Designing a minibinder against an LprI-like domain

A helical surface crowded with charged side chains, and broken by only a few nonpolar ones, poses a chemical problem: a binder has to pack against it without leaving those charges stripped of water and unpaired. Such is the site on this target, a lysozyme inhibitor LprI-like N-terminal domain-containing protein from Pseudomonadota. All structures and outcomes here come from computation, and none has been measured in an experiment.

Target sequence: MKTNVLHQVAAGFVFAAMCTQTALAGTTAETLYKQCAAKETNAEQRECYPAAVRQSEVELVAAEKKARAAMVDLERESEGSRSLQPVMAFDKAERAYRAFRTAESNRVVASYGSGNGGGLASYKATIEMNLTRIKQLQGESGGR

Starting binder, 63 residues: QNEEERLTELYREAMERLQKAQEKGTMSEAELERMFQAAMRLSAQEPTEETAEMMRELLRLLQ

Predicted structure:
């Protein structure tokens, strides 16, 4: 018996690739995150995750720039909207997010005590918080 | 003076330069990581003149 599921899986994925690949400009943080998680050893994961963290931060900053521009536009639409200061509220919220992220990453490291898993766990927590924040800023979970 | 907005703008510019350096491969992996971490750390701090100057110095190193 030499049949395996590999040829079946390959046939199933070919038809899905055409249009979405022409739109891609580079590797996303989510893709890098999954690639790092698939590494076989903790040492390989530690070498892999920093690039995923960096990419997640790049994507977060881009999402913040776009979301902030919408708040600038909102202030231009009416005096009532401007009086609620949506741009200032946005900037304060994003700095508070970054401060929380730092504290939570530190909490995660500390929760491992003298063990050697805290660094990996901290990378993962940072990436996941950034990906979640990106979705919130883009409004994917509830419409916008 | 709007120190919150100033720090945000400086951070955004630092991240743009770091992204370009990463894409071009002009920095070693270790230096790239060190610079990203420095920028992220500064961006979470209180938006003071001192924090802004530290971010401006980071930007100069990214030329």
């Amino acid at each position: 018996m030499k049949t395996n599921v590999l040829h079946q899986v390959a046939a199933g994925f070919v038809f899905a690739a055409m249009c979405t690949q022409t739109a891609l400009a580079g590797t996303t943080a989510e893709t890098l995150y999954k690639q790092c998680a698939a590494k076989e050893t903790n040492a390989e994961q530690r070498e892999c995750y920093p690039a995923a963290v960096r990419q997640s931060e790049v994507e977060l900053v881009a999402a913040e720039k776009k979301a902030r521009a919408a708040m600038v536009d909102l202030e231009r639409e009416s005096e009532g909207s401007r009086s609620l200061q949506p741009v200032m509220a946005f900037d304060k919220a994003e700095r508070a997010y970054r401060a929380f992220r730092t504290a939570e990453s530190n909490r995660v490291v500390a929760s491992y005590g003298s063990g050697n898993g805290g660094g990996l766990a901290s990378y993962k927590a940072t990436i996941e918080m950034n990906l979640t924040r990106i979705k919130q800023l883009q409004g994917e979970s509830g419409g916008r | 003076q709007n120190e919150e907005e100033r720090l945000t703008e400086l951070y955004r510019e630092a991240m743009e330069r770091l992204q370009k350096a990463q894409e071009k491969g002009t920095m070693s992996e270790a230096e790239l990581e060190r610079m990203f971490q420095a920028a992220m750390r500064l961006s979470a701090q209180e938006p003071t003149e001192e924090t802004a100057e530290m971010m401006r110095e980071l930007l100069r190193l990214l030329q």

The binder meets the target mainly through its first two helices. Each round makes one mutation in the reference, the best design so far, and is judged against it. The starting binder is the first reference.

Round 1 makes M40A in the binder's second helix, which is expected to hurt badly. Met40 packs against target Glu57, whereas alanine only grazes target Arg101. Binder Met15 also loses contact with target Val58, although binder Ala44 picks up target Ala99. The long methionine probably fills space that a methyl group cannot.

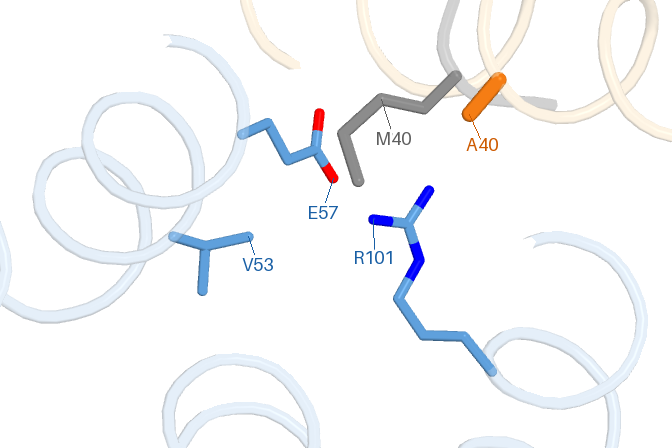
M40A near target Val53, Glu57 and Arg101, with the old side chain gray, the new one orange and target residues blue. Here and below, any dashes link polar atoms that lie close in one sampled model; the text goes by what most predictions agree on, which may be fewer bonds.

In round 2, E46M, in the loop after the second helix, is expected to hurt. Binder Glu46 forms a salt bridge with target Arg95, which methionine scarcely reaches. Losing the charge pair with little packing in return is the likely cost.

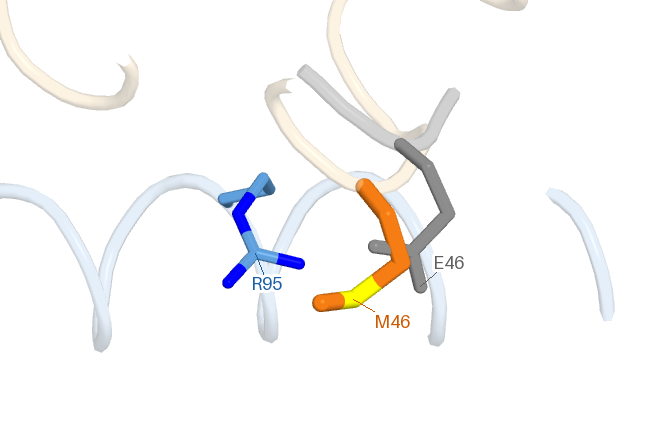
E46M beside target Arg95.

Round 3 tries E29F in the second helix, and the expected harm is large. Binder Glu29 makes a salt bridge to target Arg54. With phenylalanine the binder has no reliable placement, so new contacts cannot be described, but a ring cannot balance the arginine's charge as a carboxylate does.

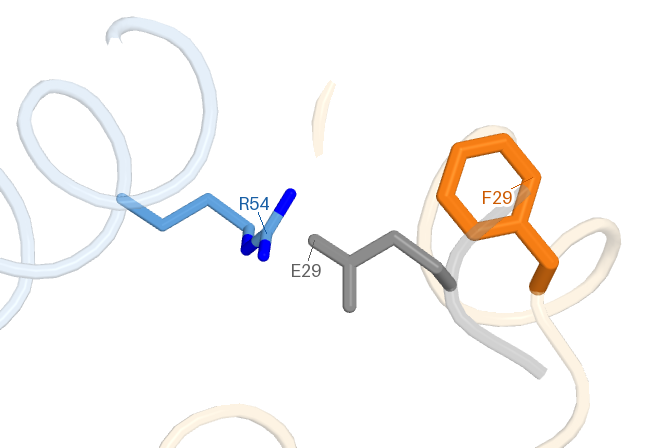
E29F laid onto the earlier design's pose, with target Arg54.

E4Q, in the first helix, is the mutation of round 4 and is expected to hurt. Glutamine keeps the packing of binder Glu4 against target Asp91 and Arg95, but the salt bridge to Arg95 becomes a hydrogen bond. Since the two side chains have nearly the same shape, the charge itself appears to matter.

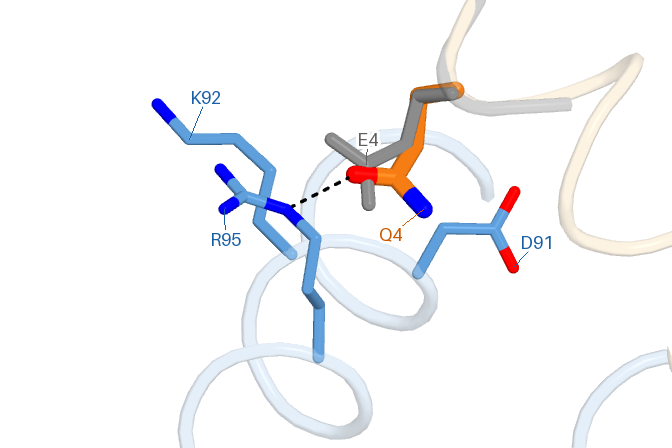
E4Q among target Asp91, Lys92 and Arg95.

Round 5 places Q19M in the first helix, and this is expected to hurt. Old and new side chains both rest on target Val58, but binder Met15 loses its own contact with that valine. A more hydrophobic residue might seem a natural partner for valine, yet here it may disturb its neighbor's fit.

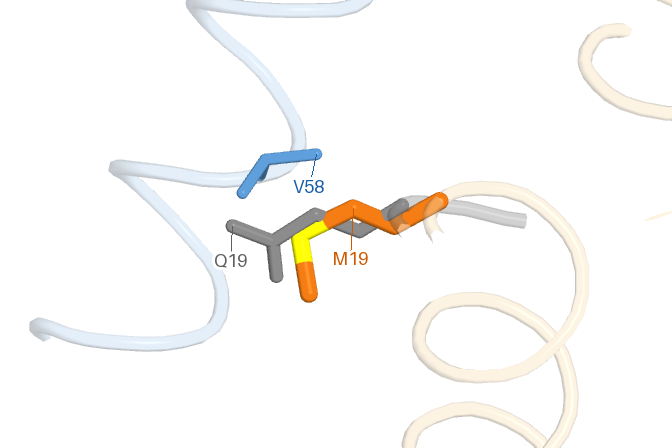
Q19M beside target Val58.

Round 6 brings F36L to the second helix and is expected to hurt a great deal. Binder Phe36 lies against target Arg54 and Val58, while leucine touches Val53 and Arg54, and the whole binder shifts. Among other changes, binder Glu33 loses its salt bridge to target Arg54, and binder Met15 leaves target Val58. A new salt bridge from binder Glu5 to target Arg68 does not make up the difference. The broad ring seems to set how the helices sit.

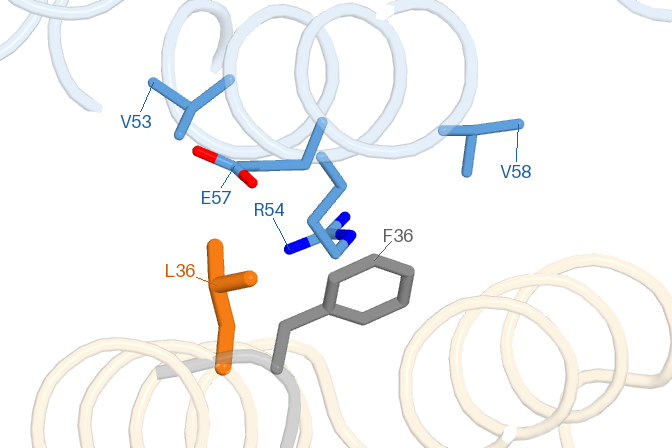
F36L with target Val53, Arg54, Glu57 and Val58.

In round 7, A44E at the end of the second helix is expected to help. Binder Ala44 touches only target Arg98. Glutamate keeps that contact, adds Ala99 and hydrogen bonds to Thr102. Elsewhere, binder Arg12 gains packing on target Val61, while two like-charge pairs come close: binder Glu5 with target Glu75, and binder Arg41 with target Arg101. The longer side chain plausibly earns its place by covering more surface. This design becomes the reference.

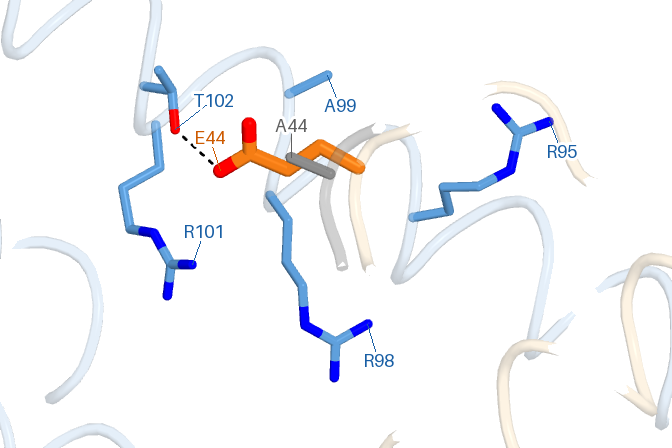
A44E with target Arg95, Arg98, Ala99, Arg101 and Thr102.

Round 8 makes E23A in the first helix, with no appreciable change expected. Neither glutamate nor alanine holds a lasting contact with the target, which probably explains the indifference. The reference keeps Glu23.

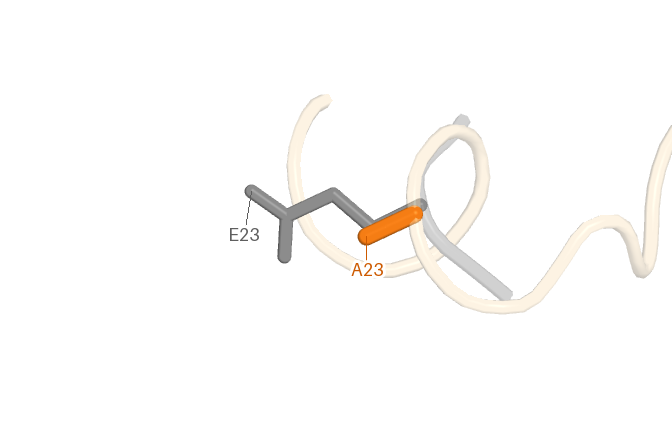
E23A, with no target residue close enough to be drawn.

Q19F follows in round 9 and is expected to hurt severely. Phenylalanine, like glutamine, packs on target Val58. Farther away, binder Glu4 loses target Met88, binder Glu5 loses target Val87, and binder Arg12 approaches the like charge of target Arg68. The local contact does not explain the result, though both nonpolar replacements of Gln19 may unsettle the first helix.

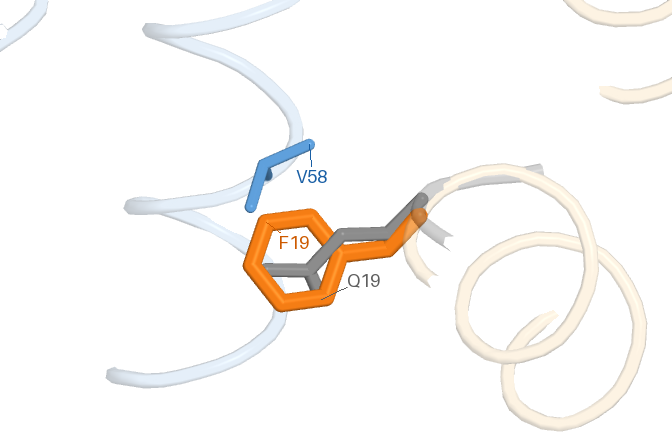
Q19F beside target Val58.

Round 10 tests E44F, which is expected neither to help nor to hurt. Phenylalanine covers the same target residues as binder Glu44, namely Arg98, Ala99 and Thr102, without the hydrogen bond. Binder Gln45 gains a backbone hydrogen bond to target Arg95, and binder Arg41 loses its contacts with target Arg101 and Thr102. That such different side chains fare alike suggests that reach matters more than charge at position 44. Glutamate stays.

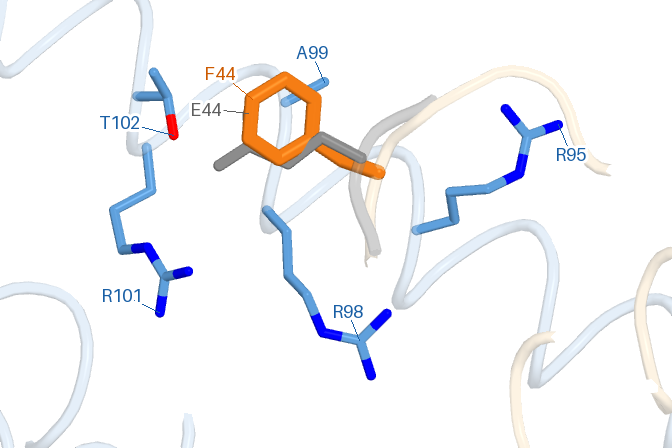
E44F with target Arg95, Arg98, Ala99, Arg101 and Thr102.

For round 11 the mutation is L32F, in the second helix, and it is expected to hurt greatly. Binder Leu32 packs against target Arg54, and the variant settles into no dependable pose. The larger, stiffer ring may fit poorly among the side chains gathered around that arginine.

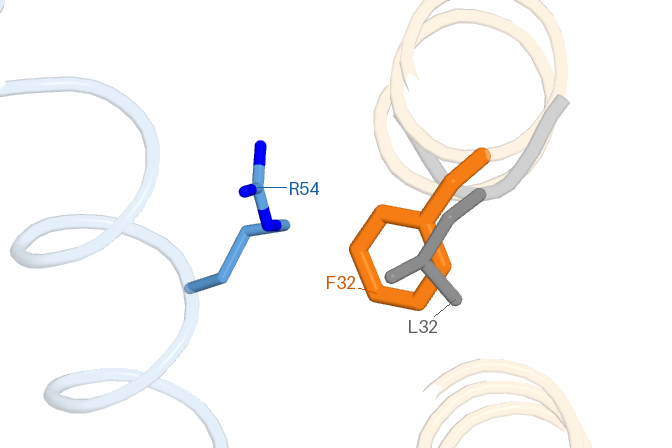
L32F beside target Arg54.

Round 12 introduces Y11N in the first helix, with heavy harm expected. Binder Tyr11 hydrogen bonds to target Glu57 and packs against Val61 and Arg98. Asparagine loses the bond and only brushes the other two, and binder Glu4 and Glu5 lose their packing on target Met88 and Val87. Although polar, asparagine is probably too short to stand in for a ring tipped with a hydroxyl.

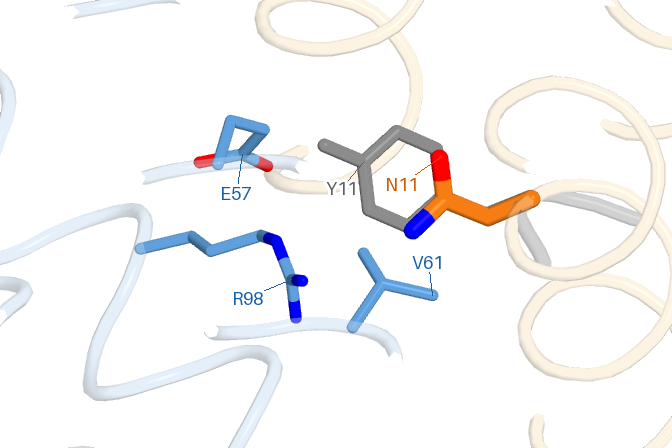
Y11N with target Glu57, Val61 and Arg98.

In round 13, Q22E in the first helix is expected to hurt sharply. Binder Gln22 hydrogen bonds to target Arg54, and glutamate might be thought to upgrade this to a salt bridge, but the complex has no trustworthy pose. The cause is uncertain. Binder Glu29 and Glu33 already pair with that arginine, so another acid could crowd negative charges together.

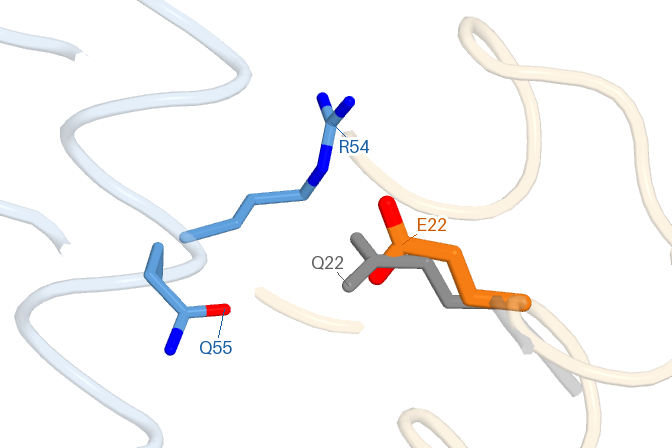
Q22E laid onto the earlier design's pose, with target Arg54 and Gln55.

Round 14 makes R12Y in the first helix, and it is expected to help. Binder Arg12 packs on target Val61 and Lys65, putting its positive charge near the lysine's. Tyrosine keeps both contacts and adds packing and a hydrogen bond with target Glu64, while binder Glu9 gains packing on target Arg68. Relief of repulsion and the added contacts probably both contribute. The reference now carries R12Y/A44E.

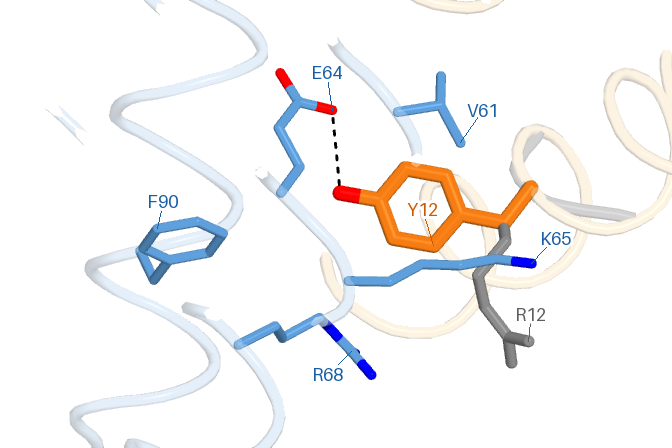
R12Y with target Val61, Glu64, Lys65, Arg68 and Phe90.

Round 15 applies L32F to this new reference, where it is expected to hurt. This time the ring packs on target Arg54, as leucine does. However, binder Gln22 loses its hydrogen bond to that arginine, and binder Met15 and Tyr12 lose packing on target Val58 and Glu64, respectively. Binder Phe36 gains contact with target Glu57. The pattern again suggests that extra bulk at position 32 displaces its neighbors.

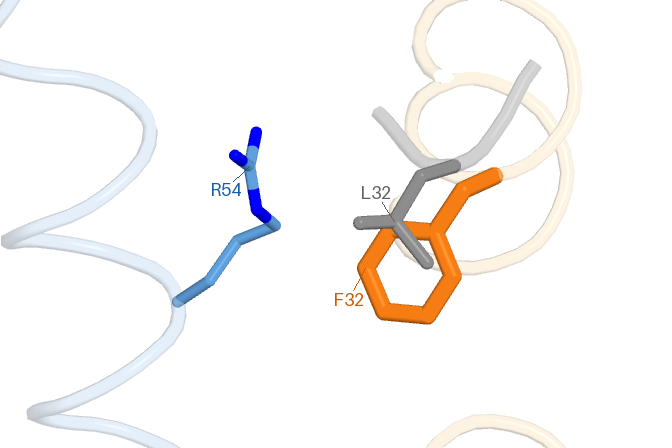
L32F beside target Arg54.

With E9D in the first helix, round 16 is expected to leave binding much as it is. Aspartate keeps the salt bridge from binder Glu9 to target Arg68 but not the packing, and binder Tyr12 stops packing on target Glu64. Those packing contacts seem dispensable here. Glu9 is retained.

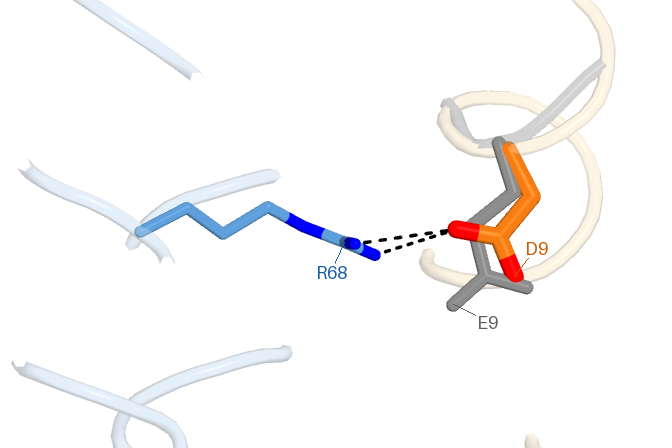
E9D beside target Arg68.

Round 17 makes R41S in the second helix, and little difference is expected. Binder Arg41 hydrogen bonds to target Thr102 but lies near the like charge of Arg101, whereas serine makes no persistent contact. The lost bond and the relieved repulsion may cancel. The reference is unchanged.

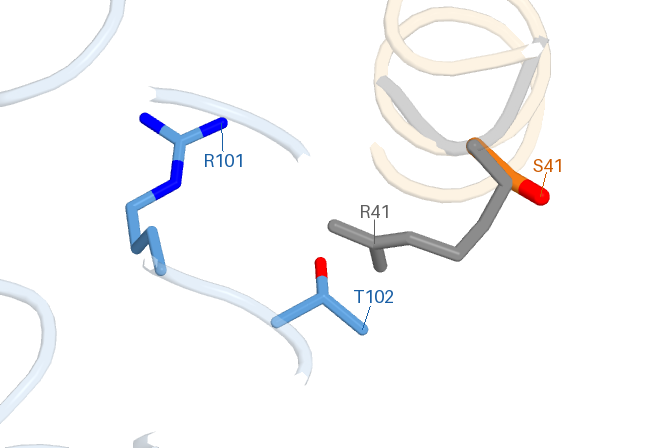
R41S with target Arg101 and Thr102.

The best design overall is R12Y/A44E. It is predicted to be far better than the start, with a confidently modelled interface.

Final binder: QNEEERLTELYYEAMERLQKAQEKGTMSEAELERMFQAAMRLSEQEPTEETAEMMRELLRLLQ

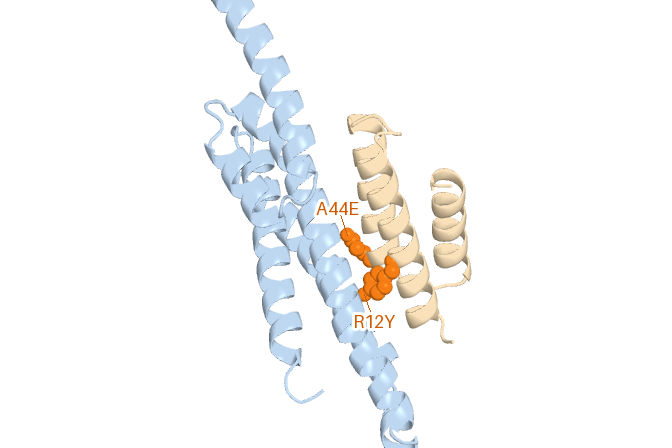
The final complex, with the target pale blue, the binder pale orange and the side chains that differ from the start as orange spheres.

The predictions favor a binder that covers the target's Glu57, Val58 and Val61 with large side chains, here Tyr11, Met15, Phe36 and Met40. Shrinking binder position 11, 36 or 40 is strongly disfavored. Around target Arg54, they favor a precise arrangement on the binder: acids at 29 and 33, neutral glutamine at 22 and leucine at 32. Target Arg95 is best met by glutamates at binder positions 4 and 46, though the salt bridge from 46 is not seen in the final model.

The predicted gains come from tyrosine at binder position 12, beside target Glu64 and Lys65, and from a side chain at 44 long enough to reach target Ala99 and Thr102. Binder positions 9, 23 and 41 tolerate the replacements tried. The changes to avoid are removing acids that pair with target Arg54 or Arg95, adding an acid at binder position 22, enlarging 32 to phenylalanine, and replacing Gln19 with a bulky nonpolar residue.